# Shaping a minibinder against a MucR family regulator

A tryptophan on a β-strand marks this site, along with several arginines and a loop bearing valine and proline. The target is a MucR family transcriptional regulator from Pseudonocardia, possibly a single domain of it.

Target sequence: MTEGVPADPPATTSEVVLPDDTPRAPVPVPSSVPVPITGPVPCTNDMISVGAEVDEPEHRVGERPTLRLVVVNLSEQPCVRDLDGSRQEIVVWSGDGAQRIWSSNDCVNPETVDLRTLVPGQPVAFAVRWAGRTSVPGCARERTVVPPGAYRVLTRVDDLVSPPTSFLRNPS

Starting 78-residue binder: MRVKDIERVEKNGKPYKLVELENPELDIVIEFLVSPEGKVYFRRMNNEYGYILYFDDEPLDLEQLPEEIRELIREHYR

This is the structural model for those sequences.
């Protein structure tokens, strides 16, 4: 076996090779090896933030709130991430967080690919106009109108989850 | 606007056609999902604000779409 370990383990810091290895430069290259010119690096979870937004803090039943997932590259370099709708989720929960009300991935959100280059500090947002109806995984149950009350939205990219953002549904 | 791509995708065992339309002069790309029953869903669109309006899991009212877009989608329902 020709050492099938991937040539590039997790960005390295997990390797012993770098600690205390103060290369006093037979090769005085602080740039050591330039990053290969194969394009921007992958965005890791540590390089990005994920947020949840609602366009207005209150909506009436019958109105369609705009719910947004916001991604920001917090690093200092461009990076690439697959931000396909299937890798993200916008979820509405009851205000106390006890009941899952609706998810962007329950019904109509097939798996595809959406590679994005994230420019440092420049947000990318994905939005849904939520119809105010319930859903369940697999979308096999009848969907019902969500009643007035307090609710919260959370978003995620893969396993990176946003803080919640609250909003109200008022009677129509 | 013109058709850029059409592909078959699945969700919950149900096949959809993913219809991608583009206007290269305006740098706009709009995607729709068409169910086997002929229902059309907005999937996403790039816009000038630096974010993408992402899909609606309710079927569109086709009468509210511009005629040009309706015709392009209709040609690919099947």
């Amino acid at each position: 076996m020709t050492e099938g370990v991937p040539a590039d383990p997790p960005a390295t810091t997990s390797e012993v090779v770098l600690p205390d290895d103060t290369p006093r430069a037979p090769v005085p290259v602080p740039s050591s090896v330039p990053v290969p010119i194969t394009g921007p690096v992958p965005c890791t979870n540590d390089m990005i933030s994920v947020g949840a937004e609602v366009d207005e803090p209150e909506h009436r039943v019958g109105e369609r709130p705009t719910l947004r997932l916001v991604v920001v590259n917090l690093s200092e370099q461009p990076c690439v991430r697959d931000l396909d709708g299937s890798r993200q989720e916008i979820v509405v929960w009851s205000g106390d967080g006890a009941q899952r009300i609706w998810s962007s991935n329950d019904c109509v959100n097939p798996e595809t690919v959406d590679l994005r280059t994230l420019v440092p500090g420049q947000p990318v947002a994905f939005a849904v106009r939520w119809a105010g109806r319930t859903s369940v995984p697999g979308c096999a149950r009848e969907r019902t109108v969500v009643p007035p009350g307090a609710y919260r939205v959370l978003t995620r990219v893969d396993d990176l989850v946003s803080p919640p953002t609250s909003f109200l549904r008022n009677p129509s | 606007m013109r058709v850029k791509d059409i592909e078959r995708v699945e969700k919950n065992g149900k096949p959809y056609k993913l219809v991608e339309l583009e206007n290269p002069e305006l740098d706009i790309v709009i995607e729709f999902l068409v169910s086997p029953e002929g229902k059309v869903y907005f999937r996403r669109m790039n816009n000038e604000y630096g974010y993408i309006l992402y899909f609606d899991d309710e079927p569109l009212d086709l009468e509210q779409l511009p005629e040009e877009i309706r015709e392009l989608i209709r040609e690919h329902y099947r």

All structures and effects described here were computed, and none was measured by experiment.

Initially, the binder's fifth strand paired with the target backbone at Ala127, and the acidic loop after it faced target arginines. Other binder strands covered the target's Val108 and Pro110. Each variant was made from the current lead, and its changes were kept only if it did better.

## 1. L53S and F55Y

Following L53S and F55Y, the complex showed improved predicted binding, and this variant became the current lead. The binder's Leu53 had rested on the target's Ala127, and its Phe55 on Ser104, Asn109 and Val128. In a shifted pose, Ser53 and Tyr55 both contacted the target's Phe126 and paired with Ala127's backbone. Tyr55 also lay against target Gly85 and hydrogen-bonded to Gln88. Either change could have been responsible.

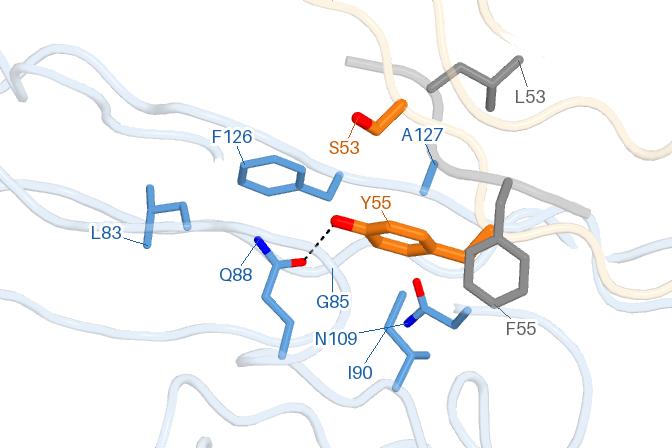
L53S and F55Y near the target's Gly85, Gln88, Phe126 and Ala127, with old side chains gray, new ones orange and target residues blue. Here and below, any dashes link polar atoms that lie close in one sampled model; only those that persist from model to model count as bonds in the text.

## 2. Y54V and D56R

The variant with Y54V and D56R was predicted to associate far less readily than the current lead. No reliable pose emerged. The binder's Tyr54 had covered target Ala127, and its Asp56 had formed a salt bridge with Arg64. Reversing that charge probably introduced repulsion, while valine offered less packing surface.

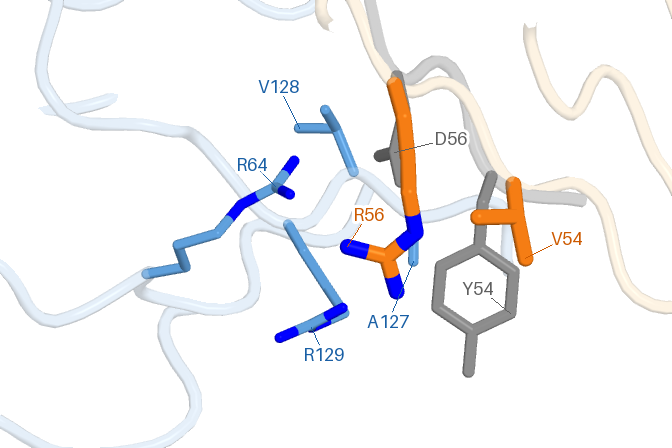
Y54V and D56R overlaid on the earlier pose, near the target's Arg64, Ala127 and Arg129.

## 3. E10V and E58Q

E10V and E58Q rendered the binder far less potent in the prediction, with no dependable placement. Binder Glu10 had only grazed the target, but Glu58 had paired with the target's Arg133 and Arg143. Glutamine has a similar shape without the charge, making those lost salt bridges the likelier cause.

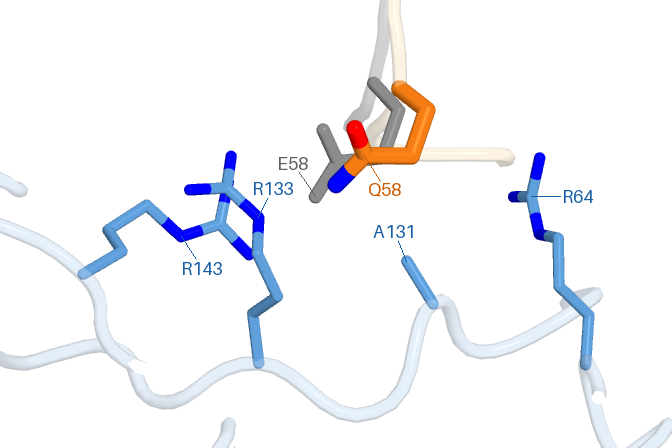
E58Q overlaid on the earlier pose, near the target's Arg133 and Arg143.

## 4. Y55Q and R74E

After Y55Q and R74E, predicted binding was impaired. The binder shifted, and its Gln55 hydrogen-bonded to the backbone of target Val108 and Arg129 but gave up tyrosine's contacts with Gly85, Gln88 and Phe126. Binder position 74, in a helix, had no lasting target contact either way, so suspicion fell on the missing ring.

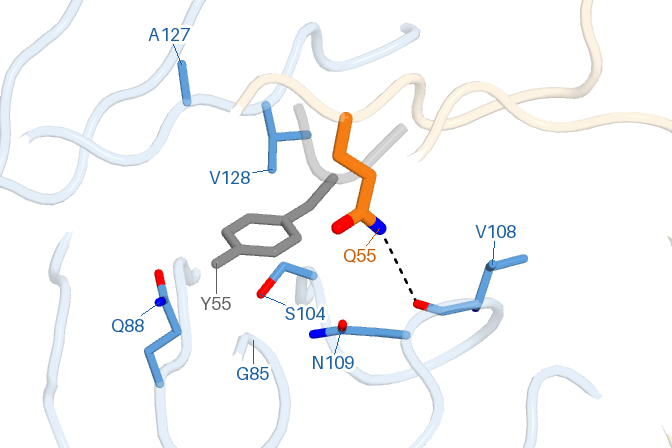
Y55Q near the target's Gly85, Gln88, Val108 and Ala127.

## 5. L33A and Y51R

With L33A and Y51R, the binder was expected to associate far less readily. Shortening its Leu33 removed packing against target Pro110. Binder Tyr51 had scarcely reached the target's Arg116, whereas Arg51 pressed a like charge against it. Both effects plausibly hurt, and the shifted pose also lost the salt bridge from binder Arg43 to target Asp84.

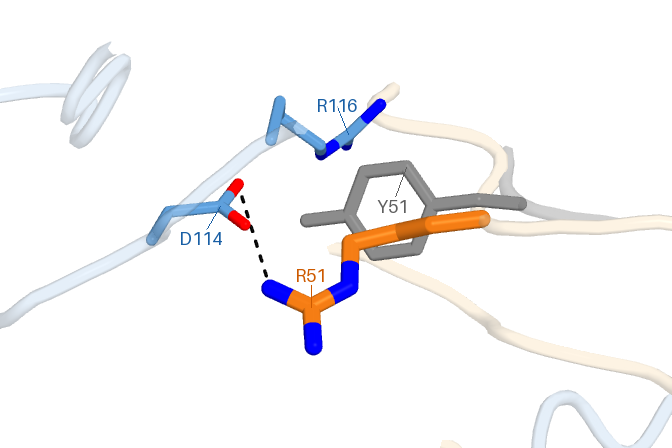
Y51R near the target's Asp114 and Arg116, with the old binder overlaid on the new pose.

## 6. R44Q and Y51S

R44Q and Y51S made the binder more potent in the prediction, and both were carried into a new current lead. The pose shifted, and binder Gln44 replaced arginine's salt bridge to target Asp114 with a hydrogen bond. Binder Ser51 gained a hydrogen bond to target Arg116. Neutral polar groups may suit this patch because they can engage either charge without repelling its neighbor.

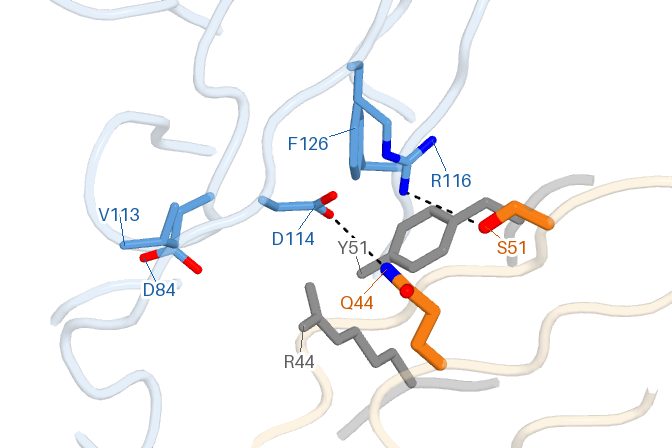
R44Q and Y51S near the target's Asp114 and Arg116.

## 7. S51I and E58Y

Following S51I and E58Y, predicted binding fell sharply, and no pose could be trusted. Isoleucine lacks the hydroxyl that binder Ser51 had offered target Arg116, and tyrosine cannot reproduce the salt bridge from binder Glu58 to target Arg133. Either loss may have mattered.

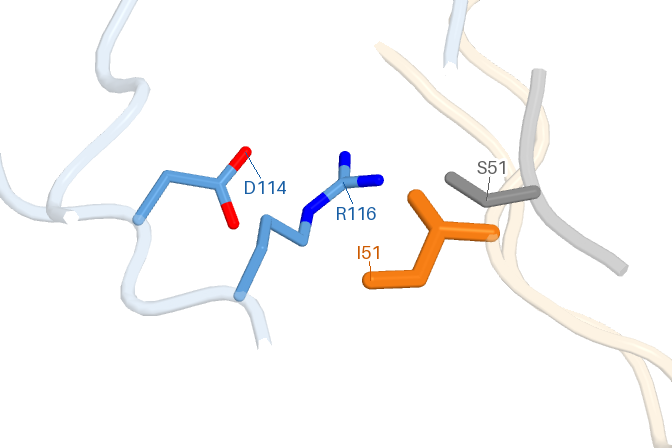
S51I overlaid on the earlier pose, near the target's Asp114 and Arg116.

## 8. Y41R and S53L

The Y41R and S53L variant was predicted to associate far less readily, without a credible pose. The binder's Tyr41 had packed against target Val108, a poor partner for a charged group. Restoring leucine at binder position 53 also removed a hydroxyl that by now bonded to target Arg116.

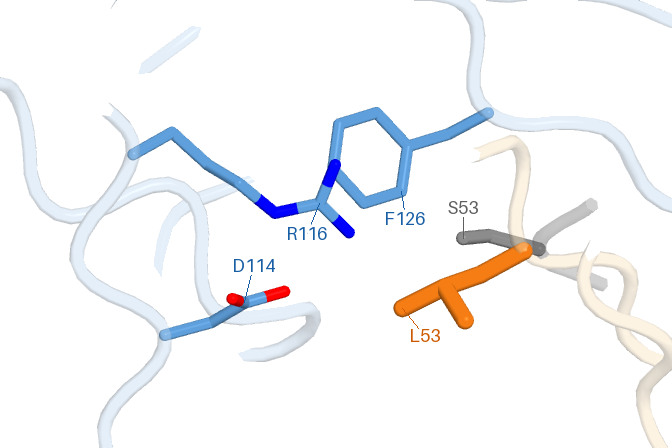
S53L near the target's Asp114, Arg116 and Phe126.

## 9. Y41W and Y55Q

Y41W and Y55Q left the binder far less potent in the model. Its Trp41 still touched target Val108, but its Gln55 abandoned Gly85 and Phe126 and switched backbone partners from Ala127 to Arg129. The pose moved, separating binder Gln44 from target Asp114. Both variants with Gln55 had thus lost the same aromatic packing.

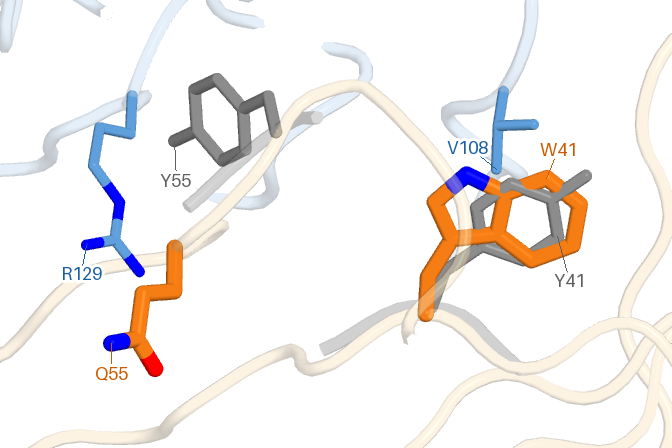
Y55Q and Y41W near the target's Val108 and Arg129, with the old binder overlaid on the new pose.

## 10. I52H and Y54V

After I52H and Y54V, the complex showed greatly impaired predicted binding. Binder Tyr54 had lain across the target's Ala127 and Arg129, which the shorter valine hardly reached. Binder position 52 made no persistent target contact with either side chain, though histidine could have acted indirectly.

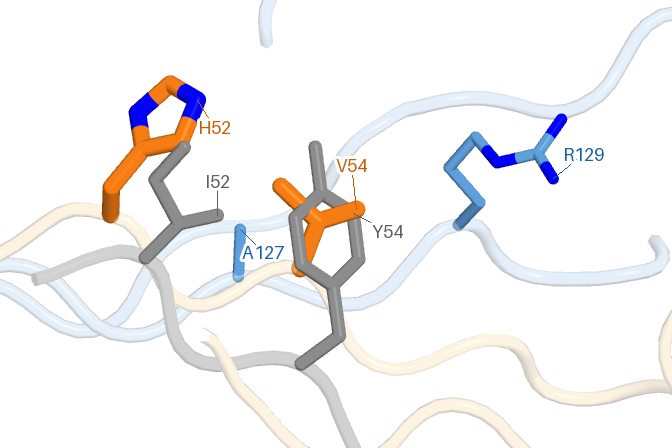
Y54V and I52H near the target's Ala127 and Arg129.

## 11. N46E and I52H

Carrying N46E and I52H, the binder was expected to associate far less readily. Neither position held a stable target contact before or after, so local contacts did not explain the result. The pose nevertheless shifted, parting binder Tyr16 from target Val108 and binder Gln44 from target Asp114.

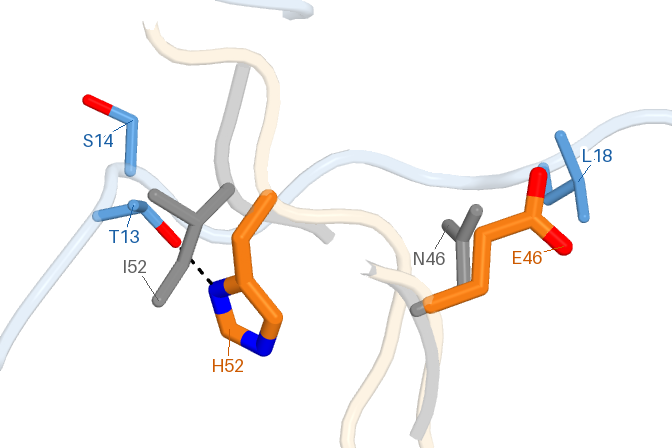
I52H and N46E with the target's Thr13, Ser14 and Leu18, the old binder overlaid on the new pose.

## 12. Y41W and Y54V

Y41W and Y54V greatly reduced the binder's predicted potency. Its Val54 kept target Ala127 but lost Arg129, while its Trp41 stayed on Val108. As in the earlier Trp41 variant, the pose shifted and binder Tyr16 left Val108, suggesting that the larger ring crowded this spot.

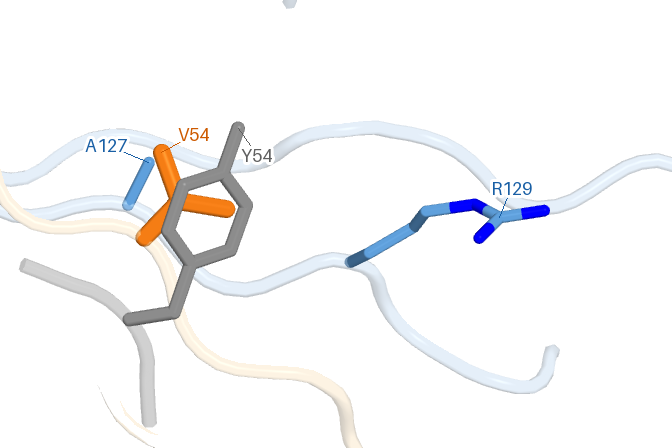
Y54V near the target's Ala127 and Arg129.

## 13. K11M and D56F

Following K11M and D56F, modelled binding was severely impaired, with no convincing pose. The binder's Lys11 had stretched along target residues Cys107 to Pro110 and hydrogen-bonded to Asn105's backbone. Its Asp56 had bridged target Arg64 and Arg129. The nonpolar replacements could supply neither lysine's amino group nor aspartate's charge.

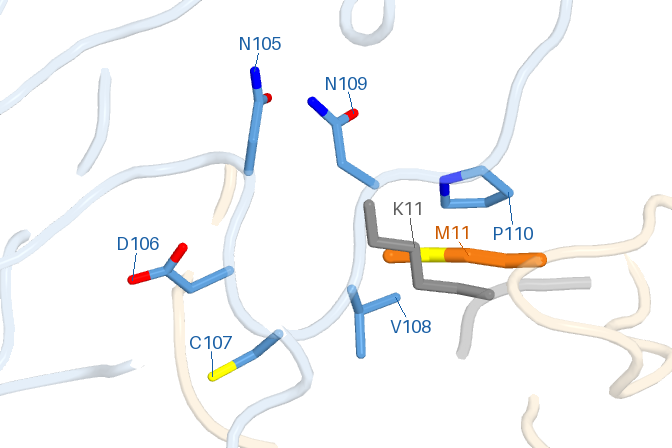
K11M beside the target loop from Asn105 to Pro110.

## 14. K11V and I52H

The K11V and I52H variant was predicted to associate far less readily. In a shifted pose, binder Val11 retained target Val108 and Pro110 but lost Asn105, Cys107 and Asn109. Binder His52 merely brushed target Ala125. Lysine's reach probably mattered, although every variant containing His52 had fared poorly.

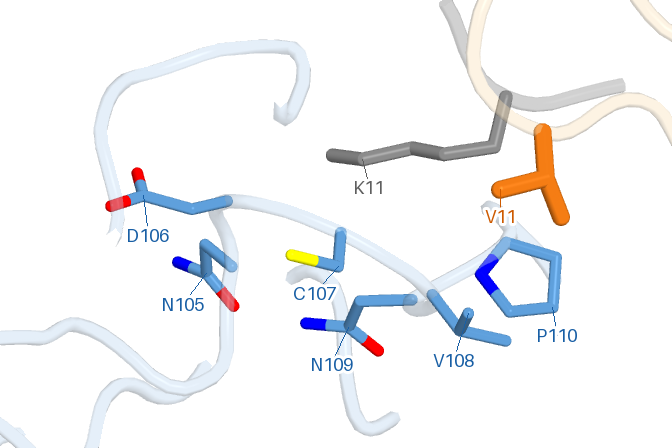
K11V beside the target loop from Asn105 to Pro110.

## 15. D56E and E58W

D56E and E58W rendered the binder far less potent in the prediction, and its placement became uncertain. Binder Glu56 preserved the charge that had paired with target Arg64 and Arg129, but lengthened the side chain. Binder Trp58 put a bulky ring where glutamate had paired with target Arg133. Glu56 was never tested alone, so its share of the loss remained unknown.

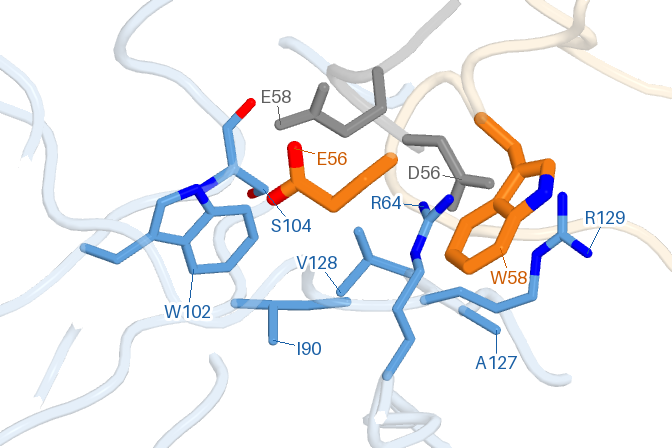
E58W and D56E overlaid on the earlier pose, near the target's Arg64, Trp102 and Arg129.

## What the target wants from a binder

The best design was variant 6, which combined R44Q, Y51S, L53S and F55Y. Its predicted binding was far better than that of the starting design, and its interface was modelled with confidence.

Final sequence: MRVKDIERVEKNGKPYKLVELENPELDIVIEFLVSPEGKVYFRQMNNEYGSISYYDDEPLDLEQLPEEIRELIREHYR

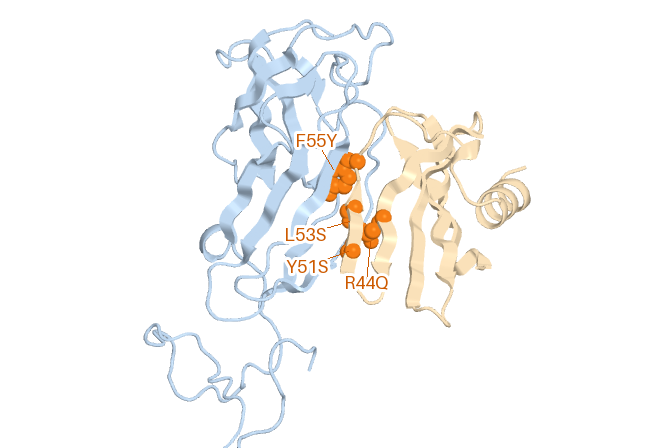
The final complex, with the target pale blue, the binder pale orange and the side chains at R44Q, Y51S, L53S and F55Y as orange spheres.

Because changes came in pairs, preferences at single positions remained inferences. The predictions favored a binder strand paired with target Ala127, followed by an acidic loop. On the binder, Tyr54 covered target Ala127 and Arg129, and Tyr55 covered Gly85 and Phe126. In the loop, Asp56 met target Arg64 and Arg129, Asp57 met Trp102 and Arg143, and Glu58 met Arg133.

Near the target's Asp114 and Arg116, they favored neutral polar binder residues: Gln44, Ser51 and Ser53, with Arg43 bridging to target Asp84. Around the target's Val108 and Pro110, they favored packing by binder Val9, Tyr16, Leu33 and Tyr41, plus the long, amine-tipped Lys11.

The predictions argued against positive charge facing the target's arginines, loss of the binder's loop acids, and nonaromatic replacements for its Tyr54 or Tyr55. They also disfavored binder variants with tryptophan or arginine at 41, nonpolar residues at 11, or histidine at 52.